User: The target is a thermonuclease family protein from Qingshengfaniella alkalisoli, and the binder is a helical minibinder of 86 residues.

Target sequence: MVRAPHLVGLLSAGLLAACTYPPPPPAPGLSTCTVNRVVDGDTVNISCSGRAAENARIIGYDTPETFEPRCTGEAAAGAAATAYLRHMLDAATTITVVPSGDRDRYGRPLIRLETDGQDVAGWMVTAGHAERYSGGRRPDWCAAG

Starting binder sequence: SSEAEKIAKYAKQLNEFRANKIPGKLKEFAKKLYKAFEKVLKNEKDKKKLQEIFKKDPKLYKKLKFLLYIALGQEKTDKKLAEFEQ

Predicted structure:
């Protein structure tokens, strides 16, 4: 009962099963996610469990806007916050993405982020690049003189 | 120990300072690292030794870059890194 031709042909069937069986969506807290790049001081691009890359909002803080800043001071502060986050991630040995399980009104995953066991939101705030934020009105990044 | 080994030691301490959550101390520490890094830039033997350390540990070099950014800001960090990397 040697079925070598069937075993060789059936090894190719594994490819067909991969094509016809989509993976289940990851459960919150069980997903494996990696950071692909920094988009903004509070936004990173991530990939989770083989899903398509998407932008994710890091919760708990707000940074100055880089896309449509209201003043030159906001633009400069936003660039600095983005650079600080980028340097922090580059220096990290371990980056942990913790999905909250929620998405914002734009469909972006809401996440917590840690570098080497330290909360990114806390460090962005203590470094002076962000303010604590839990919803509602955003800080006025143009108010400082 | 040499200035190169001192810089490597300082870069390794980055996570300890973060765990202690002393932000003003991190900036002071980064400035101390920068002063040592300037001495390395002026001594070719120390510069080559530090380059060898970072070749073996590229993540440590990224920790140095972050500390230099904290001490100097982006523009001056880029200039000093270019001088180091020539």
């Amino acid at each position: 009962m040697v079925r070598a031709p069937h075993l060789v042909g059936l090894l190719s069937a594994g490819l067909l099963a991969a094509c016809t069986y989509p993976p289940p969506p990851p459960a919150p807290g069980l997903s494996t996610c990696t950071v692909n790049r920094v988009v903004d001081g509070d936004t990173v691009n991530i990939s989770c469990s083989g899903r398509a890359a998407e932008n994710a909002r890091i919760i708990g803080y707000d940074t100055p806007e880089t896309f449509e800043p209201r003043c030159t001071g906001e633009a400069a502060a936003g660039a600095a916050a983005t650079a600080y986050l980028r340097h922090m991630l580059d220096a990290a040995t371990t980056i942990t993405v913790v999905p909250s399980g929620d998405r914002d009104r734009y469909g972006r995953p809401l996440i917590r982020l840690e570098t080497d066991g330290q909360d990114v939101a806390g460090w962005m705030v203590t470094a002076g690049h962000a303010e604590r934020y839990s919803g509602g009105r955003r800080p006025d990044w143009c108010a400082a003189g | 120990s040499s200035e190169a080994e001192k810089i490597a030691k300082y870069a390794k301490q980055l996570n300890e300072f973060r765990a202690n959550k002393i932000p003003g101390k991190l900036k002071e520490f980064a400035k101390k690292l920068y002063k040592a890094f300037e001495k390395v830039l002026k001594n070719e033997k120390d510069k080559k030794k530090l380059q060898e350390i970072f070749k073996k540990d590229p993540k440590l070099y990224k920790k140095l870059k972050f500390l230099l950014y904290i001490a100097l800001g982006q523009e001056k960090t880029d200039k000093k890194l270019a001088e180091f990397e020539q």

What site does the binder occupy?

Reply: It sits on a mostly helical surface, where target A83, Y84, H87, M88 and A91 offer aromatic and nonpolar side chains beside the acidic D90. The binder's fourth helix lies against this stretch, while its first and second helices reach toward target W123 and nearby residues. All structures and binding changes discussed here are computational predictions rather than experimental observations.

User: Each candidate is compared with the best so far, the working design, beginning with the starting sequence. Binder P23, in the second helix, rests against target T126. What does P23Q do?

Reply: Predicted affinity is about the same, so the edit is not kept. The glutamine contacts target W123, T126 and A127, with hydrogen bonds to T126 and the backbone of W123. The binder also shifts, parting its N15 from target D116 and its R18 from target M88. The gains and losses may simply cancel.

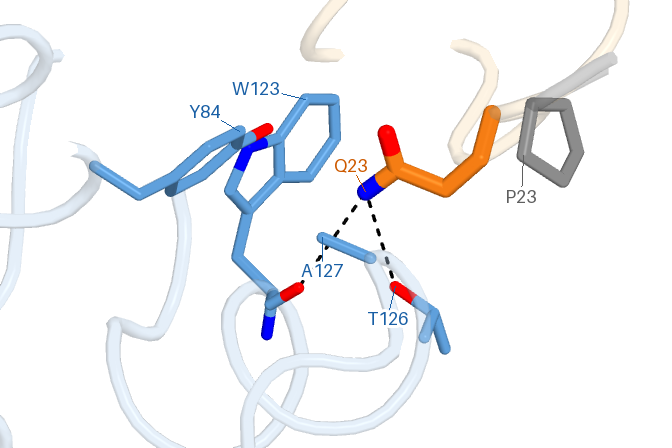
Binder edit P23Q, with the old side chain in gray, the new one in orange, and target Y84, W123, T126 and A127 in blue. Only one of the repeated predictions is pictured each time, with dashes for its possible hydrogen bonds; a bond that most other predictions lack is treated as absent in the text.

User: Binder F66, in the fourth helix, nestles among target Y84, H87, M88 and A91. How does F66Y fare?

Reply: It is predicted to impair binding severely, and the candidate has no reliable placement on the target. Tyrosine adds only a hydroxyl, so this largely nonpolar spot may lack either room or a hydrogen-bonding partner for it.

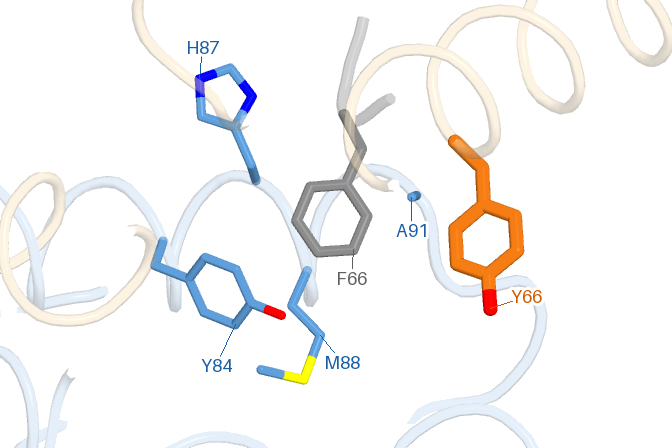
F66Y overlaid on the earlier design's pose, with target Y84, H87, M88 and A91.

User: On the same helix, binder Y69 lies against target A83, Y84 and H87 and hydrogen bonds to the backbone of target A80. What about Y69L?

Reply: Predicted affinity is much lower, and the new contacts are uncertain. Leucine is hydrophobic but has neither the ring nor the hydroxyl, and it probably cannot cover the same surface.

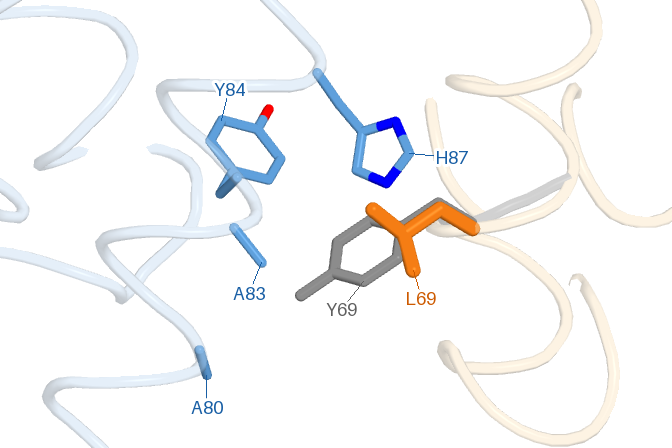
Y69L overlaid on the earlier design's pose, with target A80, A83, Y84 and H87.

User: Binder Q74, in the fifth helix, forms a hydrogen bond with target H87. What happens with Q74Y?

Reply: This candidate has far lower predicted affinity and no dependable bound structure. A flexible amide can adjust to meet a histidine, whereas a bulky, rigid tyrosine may be unable to preserve that bond.

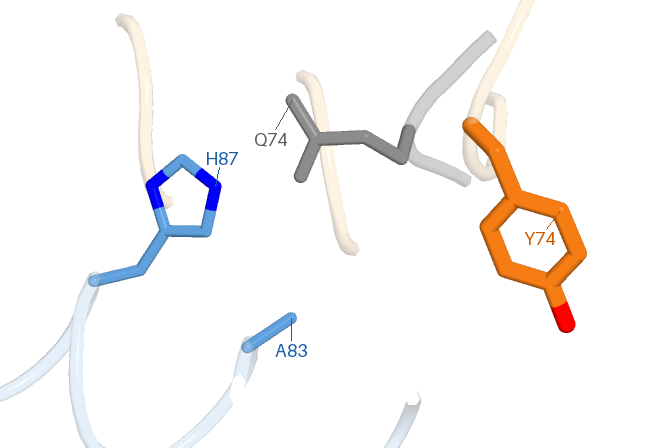
Q74Y overlaid on the earlier design's pose, beside target A83 and H87.

User: Back in the fourth helix, binder K63 touches target A91 and hydrogen bonds to its backbone. What does K63E do?

Reply: The edit is predicted to impair binding greatly, leaving the binder's position unclear. Lysine can donate a hydrogen bond to a backbone carbonyl, which a charged glutamate cannot. The negative charge may also be unwelcome near target D116.

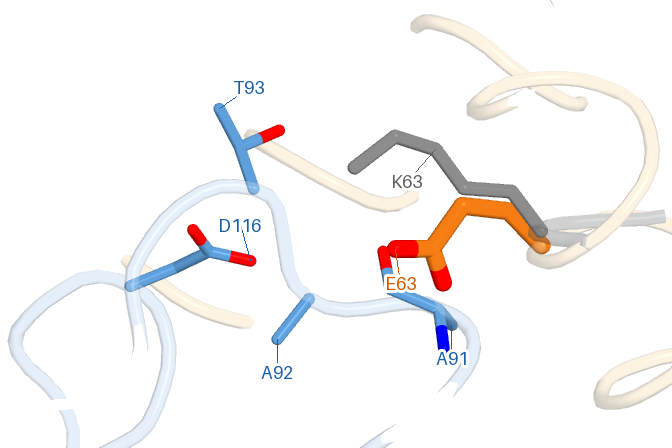
K63E overlaid on the earlier design's pose, with target A91, A92, T93 and D116.

User: Binder F66 still contacts target Y84, H87, M88 and A91. How does F66N compare?

Reply: Predicted affinity is far lower, with no trustworthy picture of the complex. Asparagine is small and polar, so it likely leaves the nonpolar patch poorly covered. Together with F66Y, this suggests a preference for a large side chain without a polar tip.

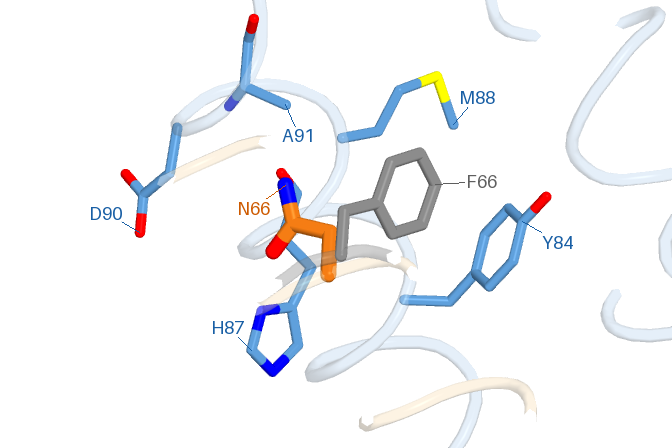
F66N overlaid on the earlier design's pose, among target Y84, H87, M88, D90 and A91.

User: Binder K62, also in the fourth helix, leans on target D90. What is the prediction for K62Y?

Reply: It is predicted to impair binding heavily, and where the tyrosine would sit is unresolved. A broad ring may be too bulky beside the target's aspartate.

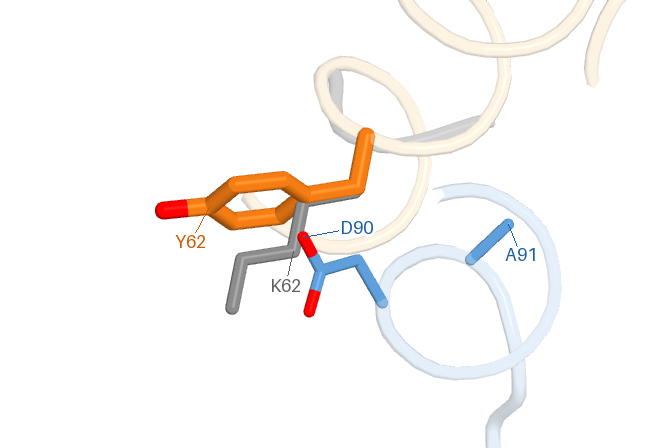
K62Y overlaid on the earlier design's pose, next to target D90 and A91.

User: In the first helix, binder R18 contacts target M88, Q118 and W123 and hydrogen bonds to target T115. What about R18Y?

Reply: Predicted affinity is lower, though the drop is less severe than for K62Y. The bound arrangement is uncertain, but a stiff ring plausibly follows this surface less well than arginine's long, flexible chain.

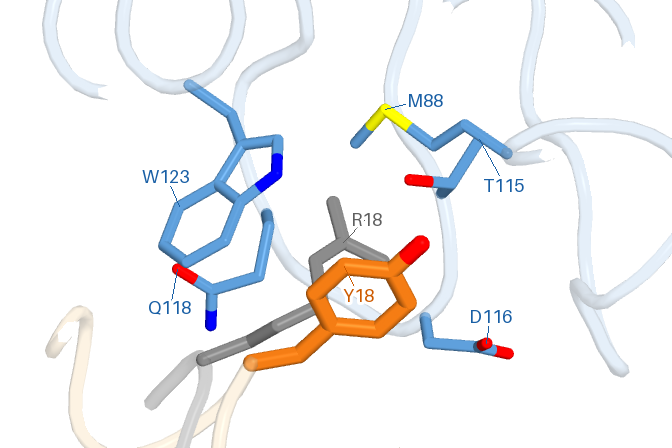
R18Y with target M88, T115, D116, Q118 and W123.

User: Returning to binder P23 and its contact with target T126, what does P23R do?

Reply: Arginine there gives much lower predicted affinity, and no contacts can be assigned with confidence. Since glutamine is tolerated in this same design, the loss of proline alone seems an unlikely cause. Arginine's length or charge may be responsible.

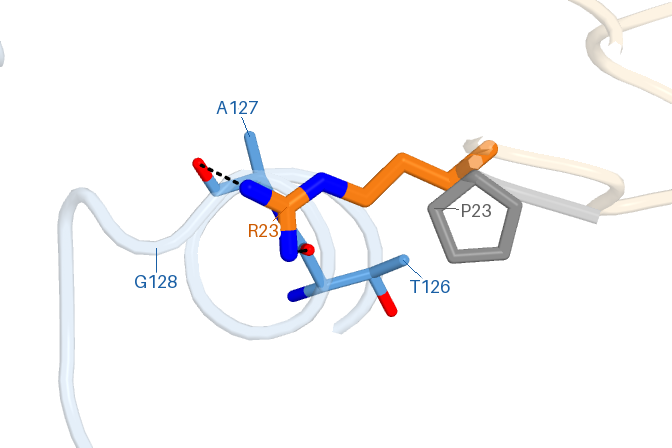
P23R near target T126, A127 and G128.

User: And K62E, at the binder lysine that touches target D90?

Reply: That is predicted to impair binding strongly, without a settled pose. Repulsion between the new glutamate and target D90 is a reasonable explanation. The starting sequence remains the working design.

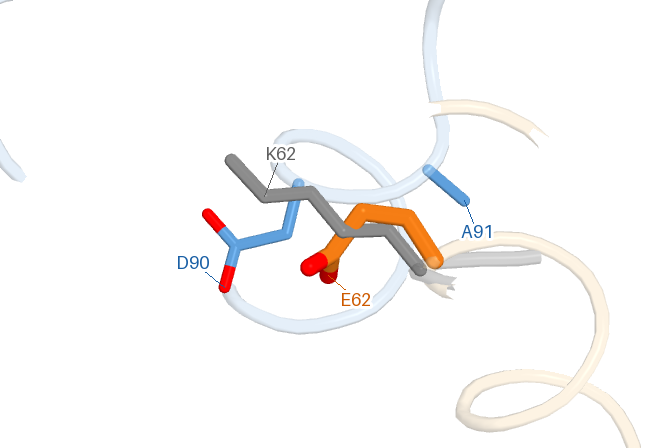
K62E overlaid on the earlier design's pose, beside target D90 and A91.

User: What about K62S, at that same contact with target D90?

Reply: It is predicted to improve binding, and K62S enters the working design. Serine still touches target D90, and elsewhere binder P23 gains contact with target W123. A positive charge is evidently not required opposite this aspartate. Considering lysine, tyrosine and glutamate as well, the likely advantage is small size, which could let the binder settle more comfortably.

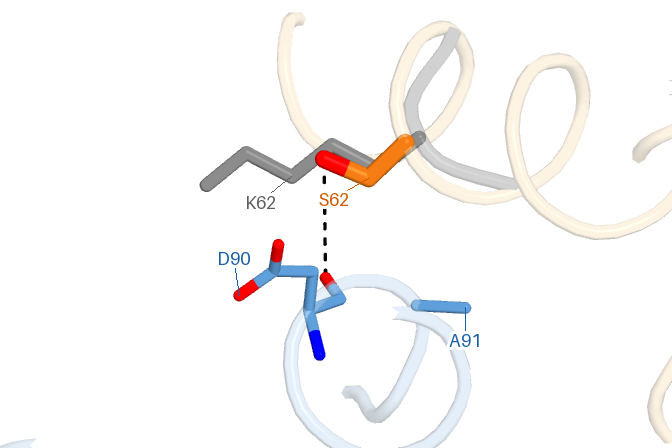
K62S beside target D90 and A91.

User: In this working design, binder Y69 contacts target A83, Y84 and H87 and hydrogen bonds to the backbone of target A80. What does Y69F do?

Reply: Predicted affinity is higher, so Y69F is carried forward with K62S. Phenylalanine keeps the contacts with target A83, Y84 and H87 but gives up the hydrogen bond, and binder P23 loses touch with target W123. Set against Y69L, this suggests that the ring is what matters. The hydroxyl's bond may not repay the cost of taking a polar group out of water.

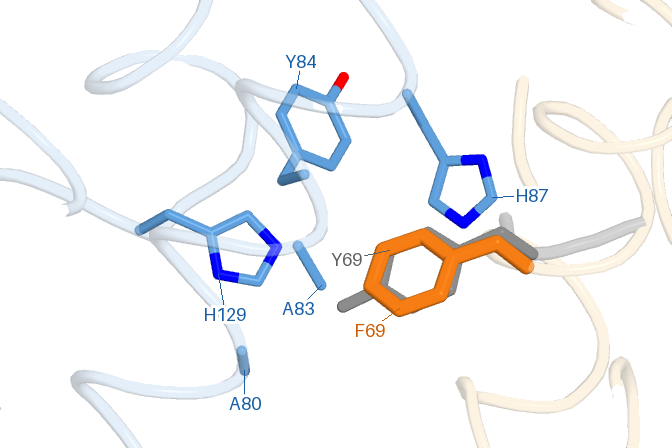
Y69F with target A80, A83, Y84, H87 and H129.

User: With those edits in place, binder P23 rests on target T126. How does P23Q fare in this setting?

Reply: Here it is predicted to impair binding sharply, and proline stays. The glutamine contacts target W123, T126 and A127 and hydrogen bonds to target Y84 and T126. Meanwhile binder N15 loses target D116, and binder R18 loses both target M88 and Q118. Accommodating glutamine may come at the expense of the first helix, although similar losses accompany the earlier P23Q, so the contacts explain the difference only in part. An edit that is neutral in one design can be costly in a close relative.

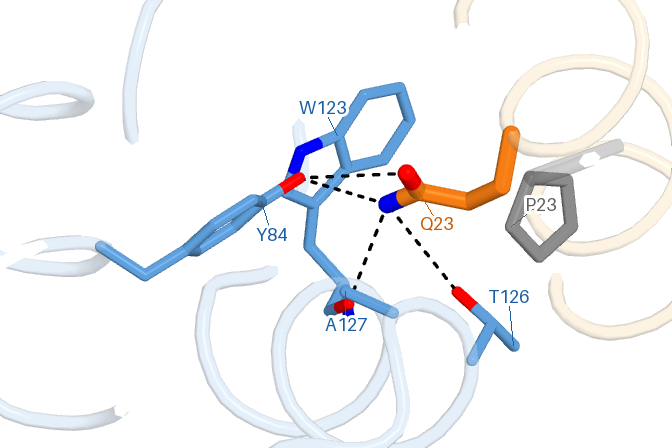
P23Q with target Y84, W123, T126 and A127.

User: Binder R18 lies against target M88, Q118 and W123, with a hydrogen bond to target T115. What happens with R18M?

Reply: The edit is predicted to improve binding and joins K62S and Y69F in the working design. Methionine keeps the contacts with target M88 and W123, and binder P23 regains target W123. The links to target T115 and Q118 disappear, as do binder N15's contact with target D116 and a hydrogen bond from binder S62 to the backbone of target D90. The useful part of arginine is probably its flexible nonpolar stem. Methionine offers something similar without a charge to bury or the rigidity of tyrosine.

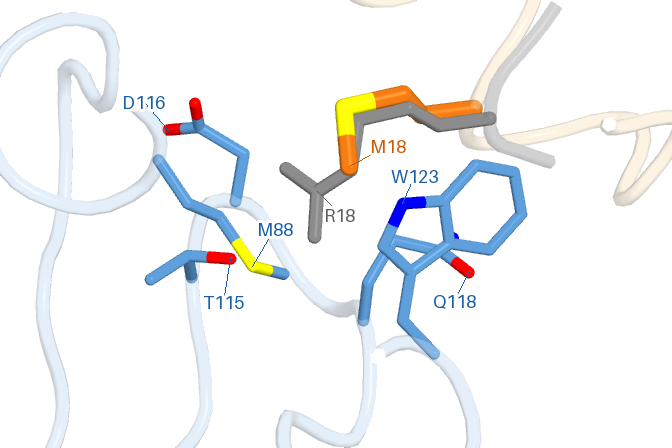
R18M with target M88, T115, D116, Q118 and W123.

User: Binder L14, in the first helix, only grazes target A91. What does L14M do?

Reply: Predicted affinity is essentially unchanged, and leucine is retained. Methionine makes the same marginal contact, so one hydrophobic side chain appears to stand in for the other.

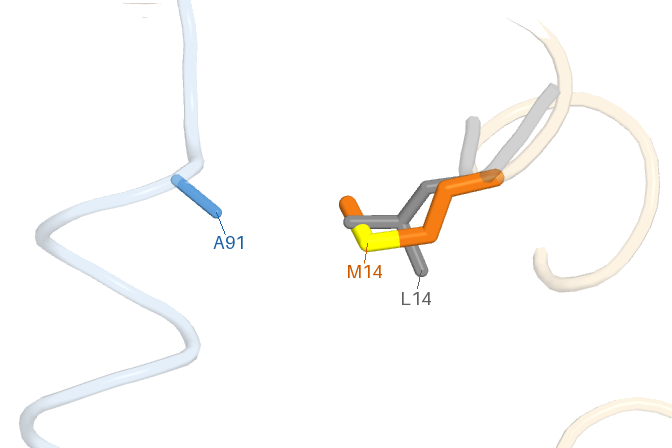
L14M near target A91.

User: Binder K21 sits in a loop, just brushing target Q118 and W123. What about K21R?

Reply: It makes little difference to predicted binding and is not adopted. Arginine skims the same target residues, as might be expected when one long, positive side chain replaces another at the edge of an interface.

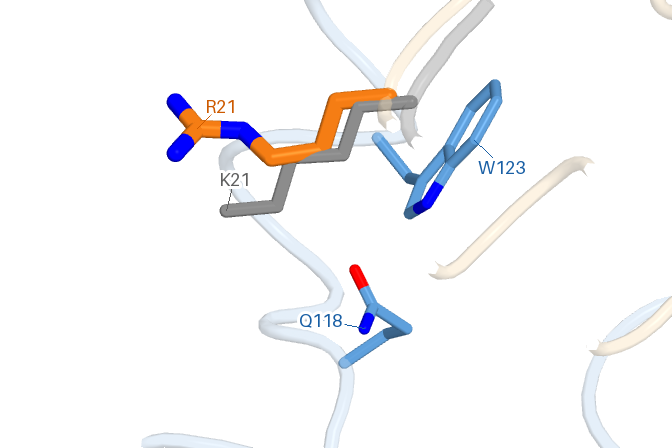
K21R near target Q118 and W123.

User: What does L14Q do to the binder leucine that lightly touches target A91?

Reply: Predicted affinity is much lower, and the candidate cannot be placed reliably. So faint a target contact does not explain the loss. Because methionine is tolerated and glutamine is not, a hydrophobic residue here may support the binder's own fold.

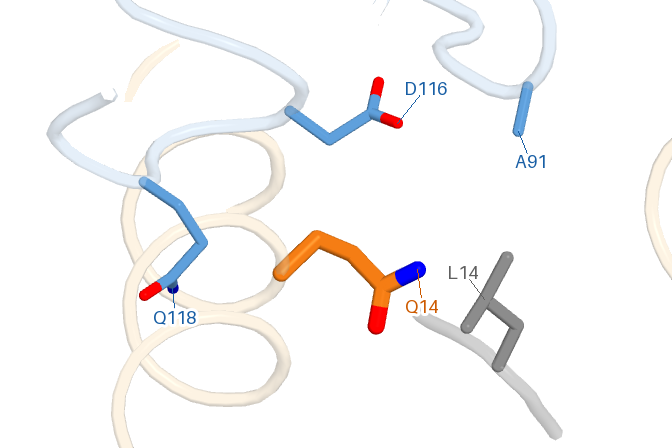
L14Q overlaid on the earlier design's pose, with target A91, D116 and Q118.

User: Which design comes out best overall?

Reply: The working design carrying R18M, K62S and Y69F. Its predicted affinity is far higher than that of the starting binder, and its interface is modelled with confidence.

Final binder sequence: SSEAEKIAKYAKQLNEFMANKIPGKLKEFAKKLYKAFEKVLKNEKDKKKLQEIFKKDPKLYSKLKFLLFIALGQEKTDKKLAEFEQ

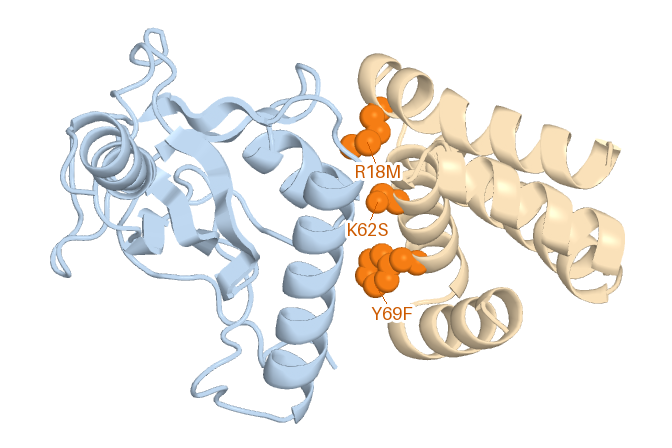
The whole final complex, with the target in pale blue, the binder in pale orange, and the side chains changed by R18M, K62S and Y69F as orange spheres.

User: What does this target want from a binder?

Reply: The predictions favor a nonpolar center, with phenylalanines at binder positions 66 and 69 covering target A83, Y84, H87, M88 and A91. They also favor a flexible hydrophobic side chain at binder position 18, where methionine meets target M88 and W123. Binder P23 and L26 help cover that tryptophan.

Around this center, they favor a small serine at binder position 62, facing target D90, and keeping binder K63 and Q74, which hydrogen bond to the target's A91 backbone and to its H87, respectively. Binder K59 bonds to the backbone of target D90 and A92, though no edit tests it or binder L26. Binder position 14 does best staying hydrophobic, despite its slight contact.

On the binder, the predictions argue against polar groups at 66, losing the ring at 69, glutamate at 62 or 63, tyrosine at 18, 62 or 74, and long polar replacements for P23. Well-fitted nonpolar contact appears to count for more at this site than extra hydrogen bonds.